# Shaping a minibinder for a Clostridium DNA specificity protein

The target is a type I restriction modification DNA specificity domain-containing protein from an unclassified Clostridium, or possibly one domain of it: MSKVKLSEIGTFKNGLNFSAERVLSGCKMIGVPDFGDNYLAKLDGLKEVDEDIVSTDYLLQDNDILFVRSNGNKNLVGRAMLIEKIKEKVTFSGFCIRFRITNNNVNPLYMLYLFKSPLFRKLFSNTQQTSISNLNQEILGNIEVELPIIGQQNRIVKVIHGITRKIENNKRINDNLPHQSLMVA

The starting design is a 65-residue minibinder: DDDDDDDDDEEEERIIEKIQDLFEKIAKKYAKDKEERKNLLKFLFPMLEPVDLKDVEKILKKELQ

In silico complex, binder last:
């Protein structure tokens, strides 16, 4: 295990503020309402924004991690999701911060599970009292985490992500199959 | 199937303890050493969610087989 600052293993970027008057489409946007208790972002049903106003630097890529940076409900600040399986242009709200891992010895799913862990969330509480309803790149970038070598990260993720997907899949099967049969009738 | 006298923090505590024991067994099965086992447990224990505890128990027992 070695201690590293988040700013040493990735880069942070604030999202865009969008005008409500732009009705054109072409780019999906993740905002605060799209954060729940889910680990992976759900890319169906997102708001759309005008793709012409979204520069390439603000497009999400697979393995990006988003945080809620500000919200009136403090319990939402610091929630995290991983982006995967992007098939179209997706950007993110100015109420979110993107963390993009740049170190090849860091597993993005390991980092996601770390960010959603109670231990990591406690670091927010102990780092500063000033993060009441706002989180910023400097606060996040200065957080130190202990990372095992990549081999251990991969072994841990294989176990915890495998279990997590089985739990989520059981919820979806129980909710969808009986409900879909009734809806079709 | 059994809904008699299910009013209970104590019964839920017993299920939680069973799941915690299953997490320990899973960590012992997959972790390479004691340090990795401790690290893996830090991610497993937060998976406790009261609503779906019986489903979680079933999944974990299957994983140990």
């Amino acid at each position: 295990m070695s201690k590293v600052k988040l700013s040493e293993i990735g880069t942070f970027k604030n999202g865009l503020n969008f005008s409500a008057e732009r009705v054109l489409s072409g780019c999906k946007m993740i905002g605060v309402p799209d954060f729940g208790d889910n680990y992976l972002a759900k890319l169906d049903g997102l708001k759309e924004v005008d793709e012409d106003i979204v520069s390439t630097d603000y497009l999400l890529q697979d393995n990006d991690i988003l945080f809620v940076r500000s919200n009136g409900n403090k319990n939402l600040v610091g929630r995290a999701m991983l982006i995967e399986k992007i098939k179209e242009k997706v950007t993110f709200s100015g109420f979110c911060i993107r963390f993009r891992i740049t170190n090849n010895n860091v597993n993005p799913l390991y980092m996601l599970y770390l960010f959603k862990s109670p231990l990591f969330r406690k670091l927010f509480s102990n780092t500063q009292q000033t993060s009441i309803s706002n989180l910023n790149q400097e606060i996040l970038g200065n957080i130190e985490v202990e990372l095992p070598i990549i081999g251990q990260q991969n072994r841990i993720v294989k176990v915890i992500h495998g279990i997590t997907r089985k739990i989520e899949n059981n919820k979806r099967i129980n909710d969808n199959l009986p409900h879909q049969s009734l809806m079709v009738a | 199937d059994d809904d008699d006298d299910d009013d209970d923090d104590e019964e839920e505590e017993r299920i939680i303890e069973k799941i915690q024991d299953l997490f320990e067994k899973i960590a012992k099965k997959y972790a390479k050493d004691k340090e990795e086992r401790k690290n893996l447990l830090k991610f497993l224990f937060p998976m406790l969610e009261p609503v779906d505890l019986k489903d979680v128990e079933k999944i974990l027992k299957k994983e140990l087989q």

The site centres on a helical stretch of the target, where hydrophobic I156, V159, I160, I163 and I167 lie alongside positively charged R155 and K166. A neighbouring patch includes Y110, Y113 and L114. Of the binder's three helices, helix 2 spans both surfaces.

All structures and outcomes here are computed, and none is measured in a lab. Each step modifies the baseline, meaning the best design so far, and is compared with it.

## 1. What does E36N do in helix 2?

E36N is predicted to be severely damaging. The binder's E36 forms a salt bridge with target R155 and rests against Q152 and I156. With the shorter, neutral asparagine, the binder cannot be placed reliably, which suggests that glutamate's charge, reach or both matter.

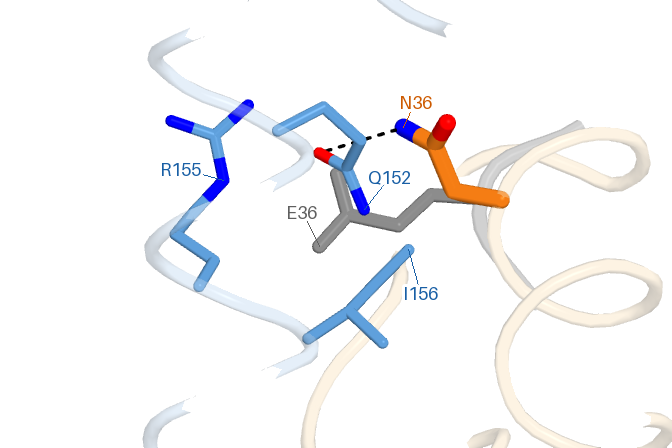
E36N is shown with the old side chain in gray, the new one in orange and target Q152, R155 and I156 in blue. Only one of the repeated predictions is pictured each time, with dashes for its possible hydrogen bonds; the text goes by what most predictions agree on, which may be fewer bonds.

## 2. How does P50V in helix 2 fare?

P50V is expected to enhance affinity greatly, and it becomes the baseline. Neither residue holds a steady contact with the target at this stage, so contacts don't explain the gain. Proline constrains the backbone, and replacing it may let the helix settle differently.

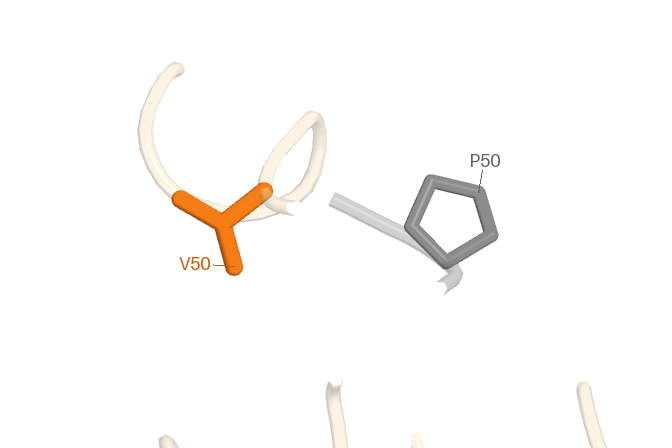
P50V is shown with the old binder laid onto the new pose and no target residue near enough to draw.

## 3. What happens with I26V/E36D/I59V?

Predicted affinity falls sharply, and the trio is dropped. Each helix has one side chain shortened. The binder's V26 grazes target V159 but no longer I163, D36 keeps the salt bridge to R155, and V59 adds I163 to its contacts. Binder N39 also loses its hydrogen bond to target Y110. No single substitution can be blamed.

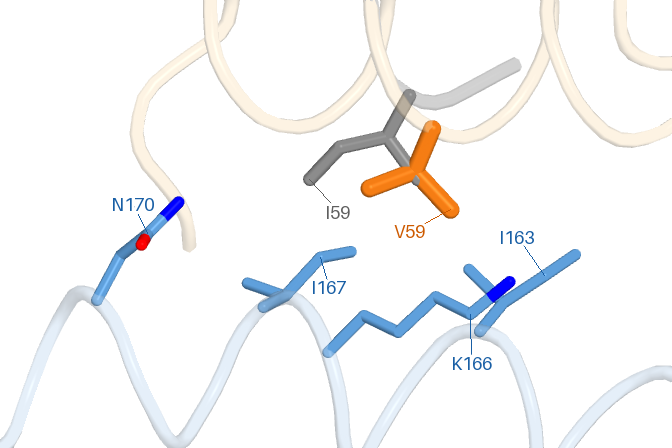
I59V appears with target I163, K166, I167 and N170.

## 4. What about F43L in helix 2?

F43L is predicted to be tolerated, leaving the baseline as it is. Leucine retains the phenylalanine's contacts with target Y110, Y113 and L114 but gives up I156 and I160. A smaller hydrophobic side chain apparently covers enough of this patch.

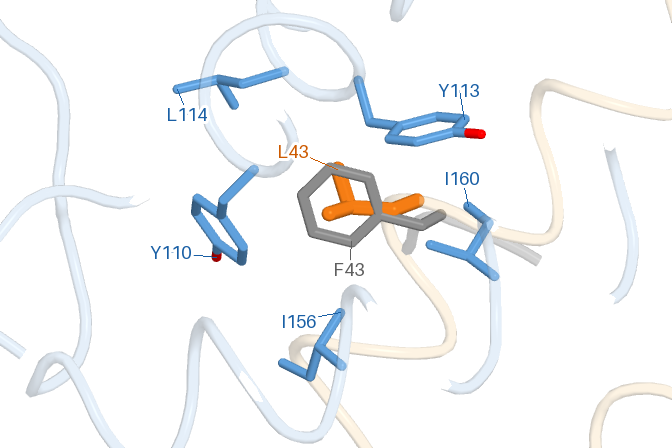
F43L is drawn among target Y110, Y113, L114, I156 and I160.

## 5. How does P46G in helix 2 play out?

P46G is expected to reduce affinity, so proline stays. It sits against target P118, whereas glycine only brushes P118 and the target's Y39. Lost packing or a looser backbone may outweigh gains elsewhere, including a salt bridge from binder E49 to target R121.

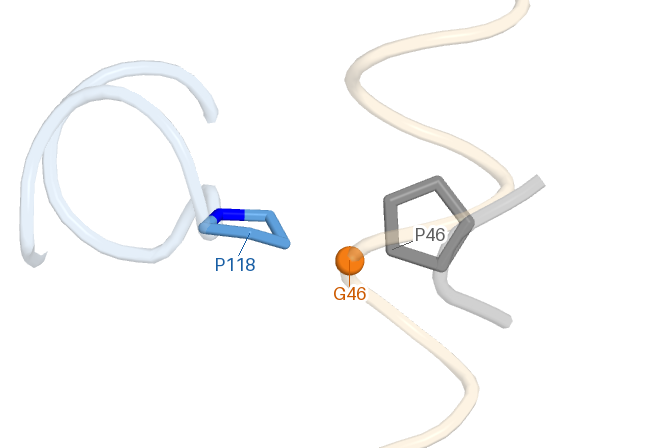
P46G is shown beside target P118.

## 6. What comes of E35K/N39I/V56I?

The combination is predicted to be advantageous, and all three substitutions join the baseline. In helix 2, K35 leans on target M1, which glutamate only skimmed. I39 gives up hydrogen bonds to target Y110 and Q152, keeps I156 and adds M1 and P148. In helix 3, I56 meets target I167 as valine did. Extra nonpolar packing may be the reason, though the credit can't be divided.

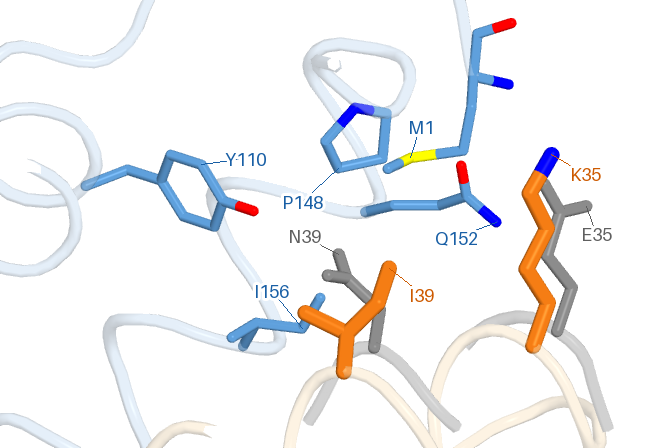
N39I and E35K appear with target M1, Y110, P148, Q152 and I156.

## 7. What does L40N do in helix 2?

L40N is expected to reduce affinity drastically and is discarded. The leucine nestles against target I156, V159 and I160, and the variant has no dependable predicted placement. Those hydrocarbon side chains offer an amide no hydrogen-bond partner, so burying asparagine is probably costly.

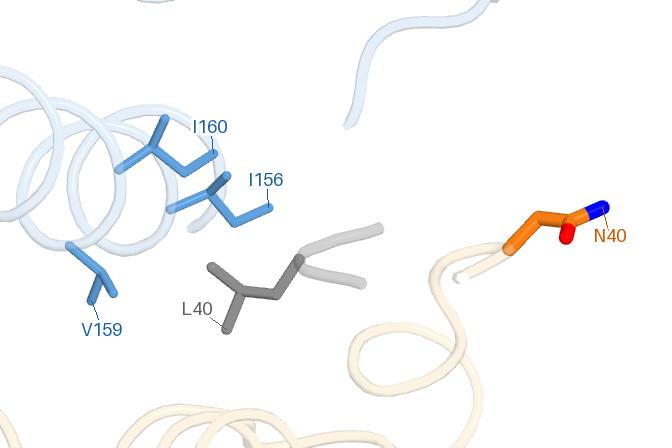
The L40N variant is laid onto the earlier pose beside target I156, V159 and I160.

## 8. How does L44T in helix 2 fare?

This substitution is predicted to be damaging, and leucine remains. L44 only grazes target I163, and threonine only grazes I160, so direct contacts explain little. Threonine's polarity and weaker preference for helices may unsettle the binder itself.

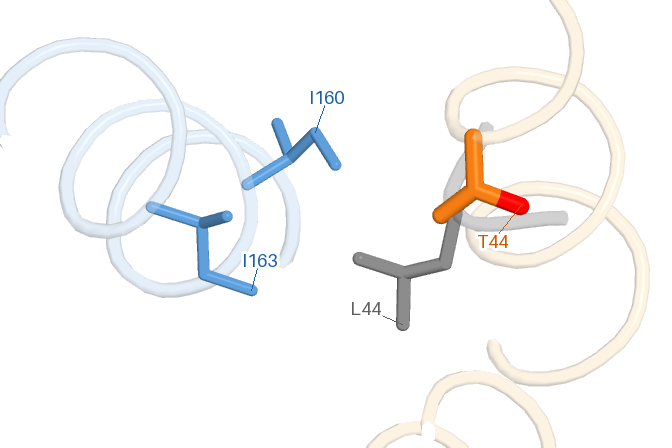
L44T is shown near target I160 and I163.

## 9. What happens with E63L in helix 3?

Affinity is expected to stay about level, and the baseline keeps glutamate. Leucine trades a salt bridge with target K166 for packing against I163. Either the two roughly balance or the bridge contributes little.

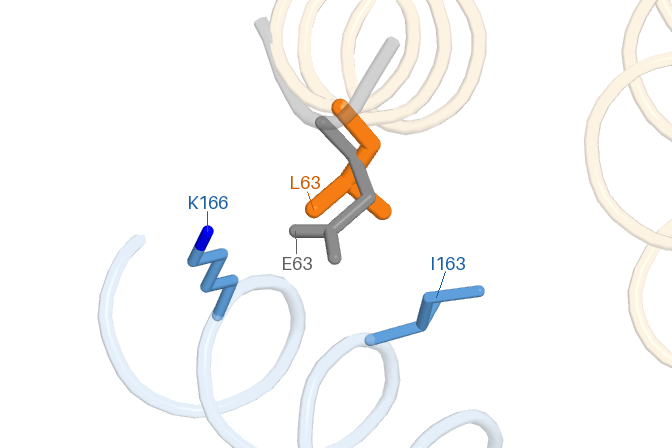
E63L appears with target I163 and K166.

## 10. What about V51Y, in the loop after helix 2?

V51Y is expected to enhance affinity and is carried forward. Valine contacts only target I167. Tyrosine keeps that contact, reaches the target's Y39 and E168, and hydrogen-bonds to E168. A broad ring with a polar tip seems to suit this mixed surface.

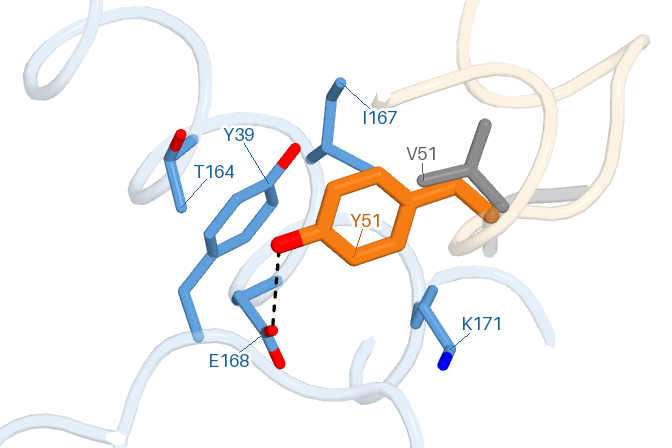
V51Y is shown with target Y39, T164, I167, E168 and K171, with the old binder laid onto the new pose.

## 11. What comes of K42Q/F45K/I59V?

The set is predicted to be tolerated but is not kept. In helix 2, Q42 replaces lysine's packing against target L119 with a hydrogen bond to its backbone. Both Q42 and K45 touch target P118, whereas F45 had no steady partner. In helix 3, V59 loses target N170. These gains and losses may offset each other.

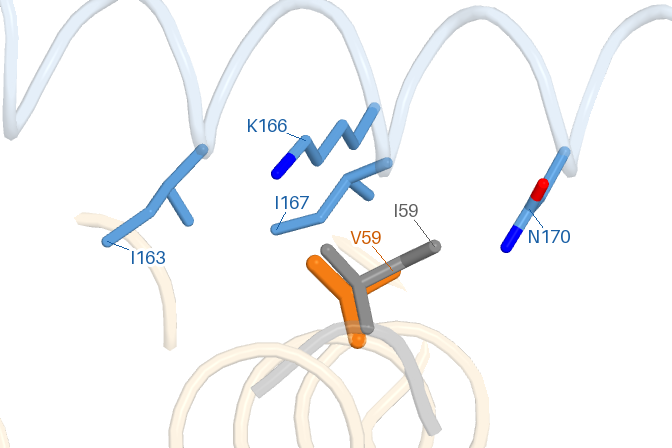
I59V is drawn beside target I163, K166, I167 and N170.

## 12. How does Q20E/K42Q/F43L play out?

Predicted affinity hardly moves, so the baseline stands. Position 20 in helix 1 has no lasting target contact either way, and Q42 lies against target L119 as lysine did. L43 loses target S117 and I156 but holds Y110, Y113, L114 and I160, much as in step 4.

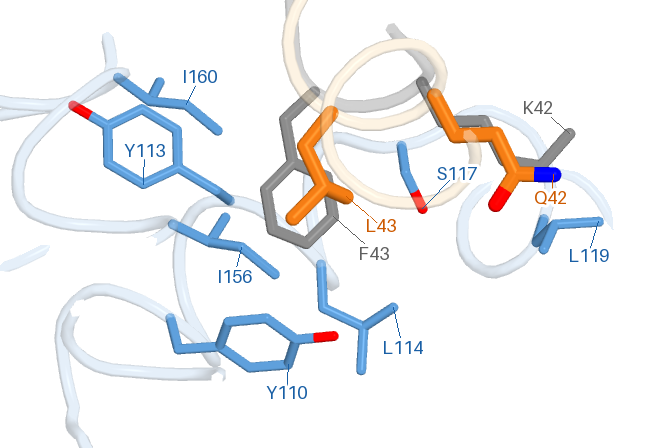
F43L and K42Q appear with target Y110, Y113, L114, S117, L119, I156 and I160.

## 13. What happens with L44V/I59M/E63K?

Together they are predicted to be damaging, and none is kept. The binder's V44 still meets target I160, M59 loses N170, and K63 gives up the K166 salt bridge for glancing contact with K158 and V159.

Losing that bridge is tolerated in step 9, but here a positive charge lands among target lysines. Valine at 44 also shares threonine's short, branched shape. Either could contribute, as could M59.

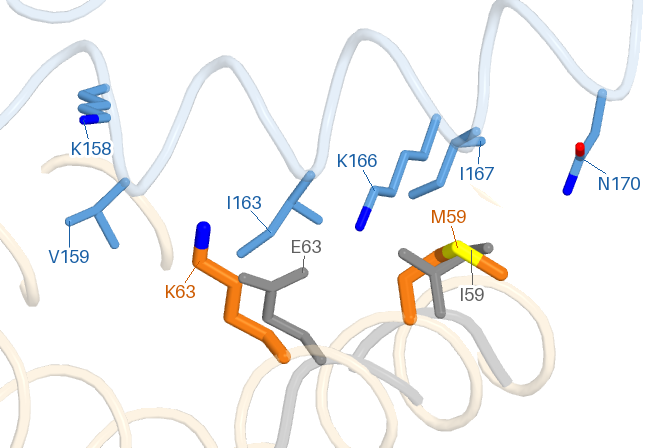
I59M and E63K are shown with target K158, V159, I163, K166, I167 and N170.

## 14. What does Y30K do in helix 1?

Y30K is predicted to be tolerated, with no gain to carry forward. Both side chains rest on target V159, so lysine's hydrocarbon stem can probably stand in for the ring.

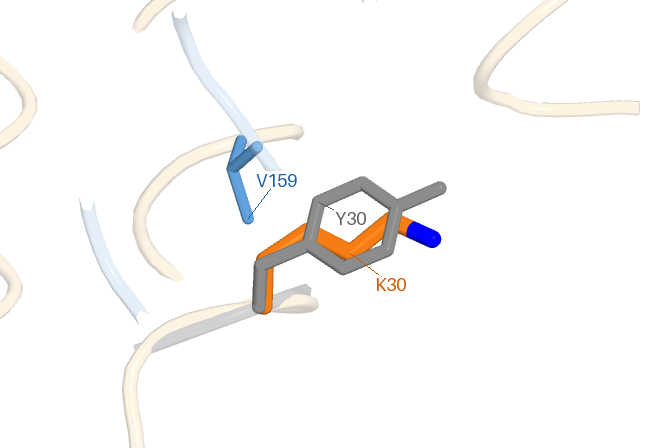
Y30K is drawn next to target V159.

## 15. How does R37Q in helix 2 fare?

Expected affinity is essentially unchanged, and arginine stays. Neither side chain engages the target consistently, which fits the neutral result.

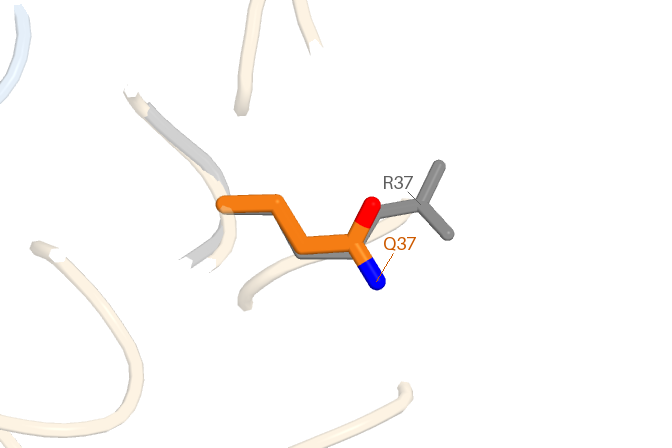
R37Q is shown with no target residue close enough to draw.

## 16. What about I59V alone, in helix 3?

I59V is predicted to be tolerated and is not adopted. Valine keeps target K166 and I167 while exchanging N170 for I163. This points toward I26V, E36D or a combined effect as the trouble in step 3, although the baseline has since changed.

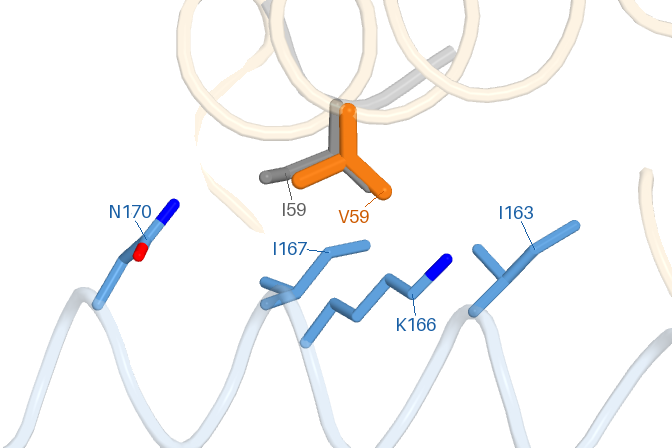
I59V sits beside target I163, K166, I167 and N170.

## 17. What comes of K58I in helix 3?

The predicted effect is neutral, and the baseline holds. Lysine only skims target N170 and isoleucine has no steady contact, so there seems to be little at stake.

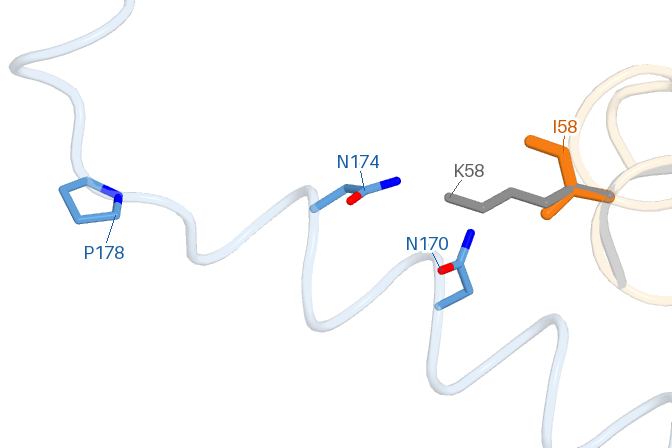
K58I appears with target N170, N174 and P178.

## What this target wants from a binder

The best design comes from step 10 and carries E35K/N39I/P50V/V51Y/V56I. Its interface is modelled with confidence, and its expected affinity is far above that of the start.

Its sequence is: DDDDDDDDDEEEERIIEKIQDLFEKIAKKYAKDKKERKILLKFLFPMLEVYDLKDIEKILKKELQ

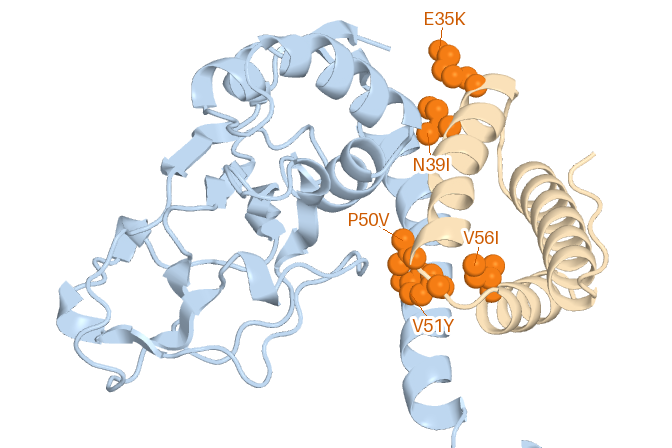
The final complex shows the target in pale blue, the binder in pale orange and the side chains that differ from the start as orange spheres.

The predictions favor a hydrophobic face on helix 2. The binder's I39, L40, F43, L44 and M47 cover the target's ridge from I156 to I163 and the patch around Y110. Leucine is favored at 40 and 44, while 43 accepts phenylalanine or leucine.

At one end of that face, they favor glutamate at binder position 36, paired with target R155 and Q152. At the other, they favor proline at 46 against target P118, valine over proline at 50, and tyrosine at 51 reaching target Y39, I167 and E168.

Helix 3 adds packing along target I163 to N170 through L60 and either isoleucine or valine at 59. Binder positions 30, 37, 58 and 63 each tolerate the single substitution tried.

The predictions argue against asparagine at binder positions 36 or 40, threonine at 44 and glycine at 46. They also disfavor I26V/E36D/I59V and L44V/I59M/E63K as sets, without singling out a culprit in either.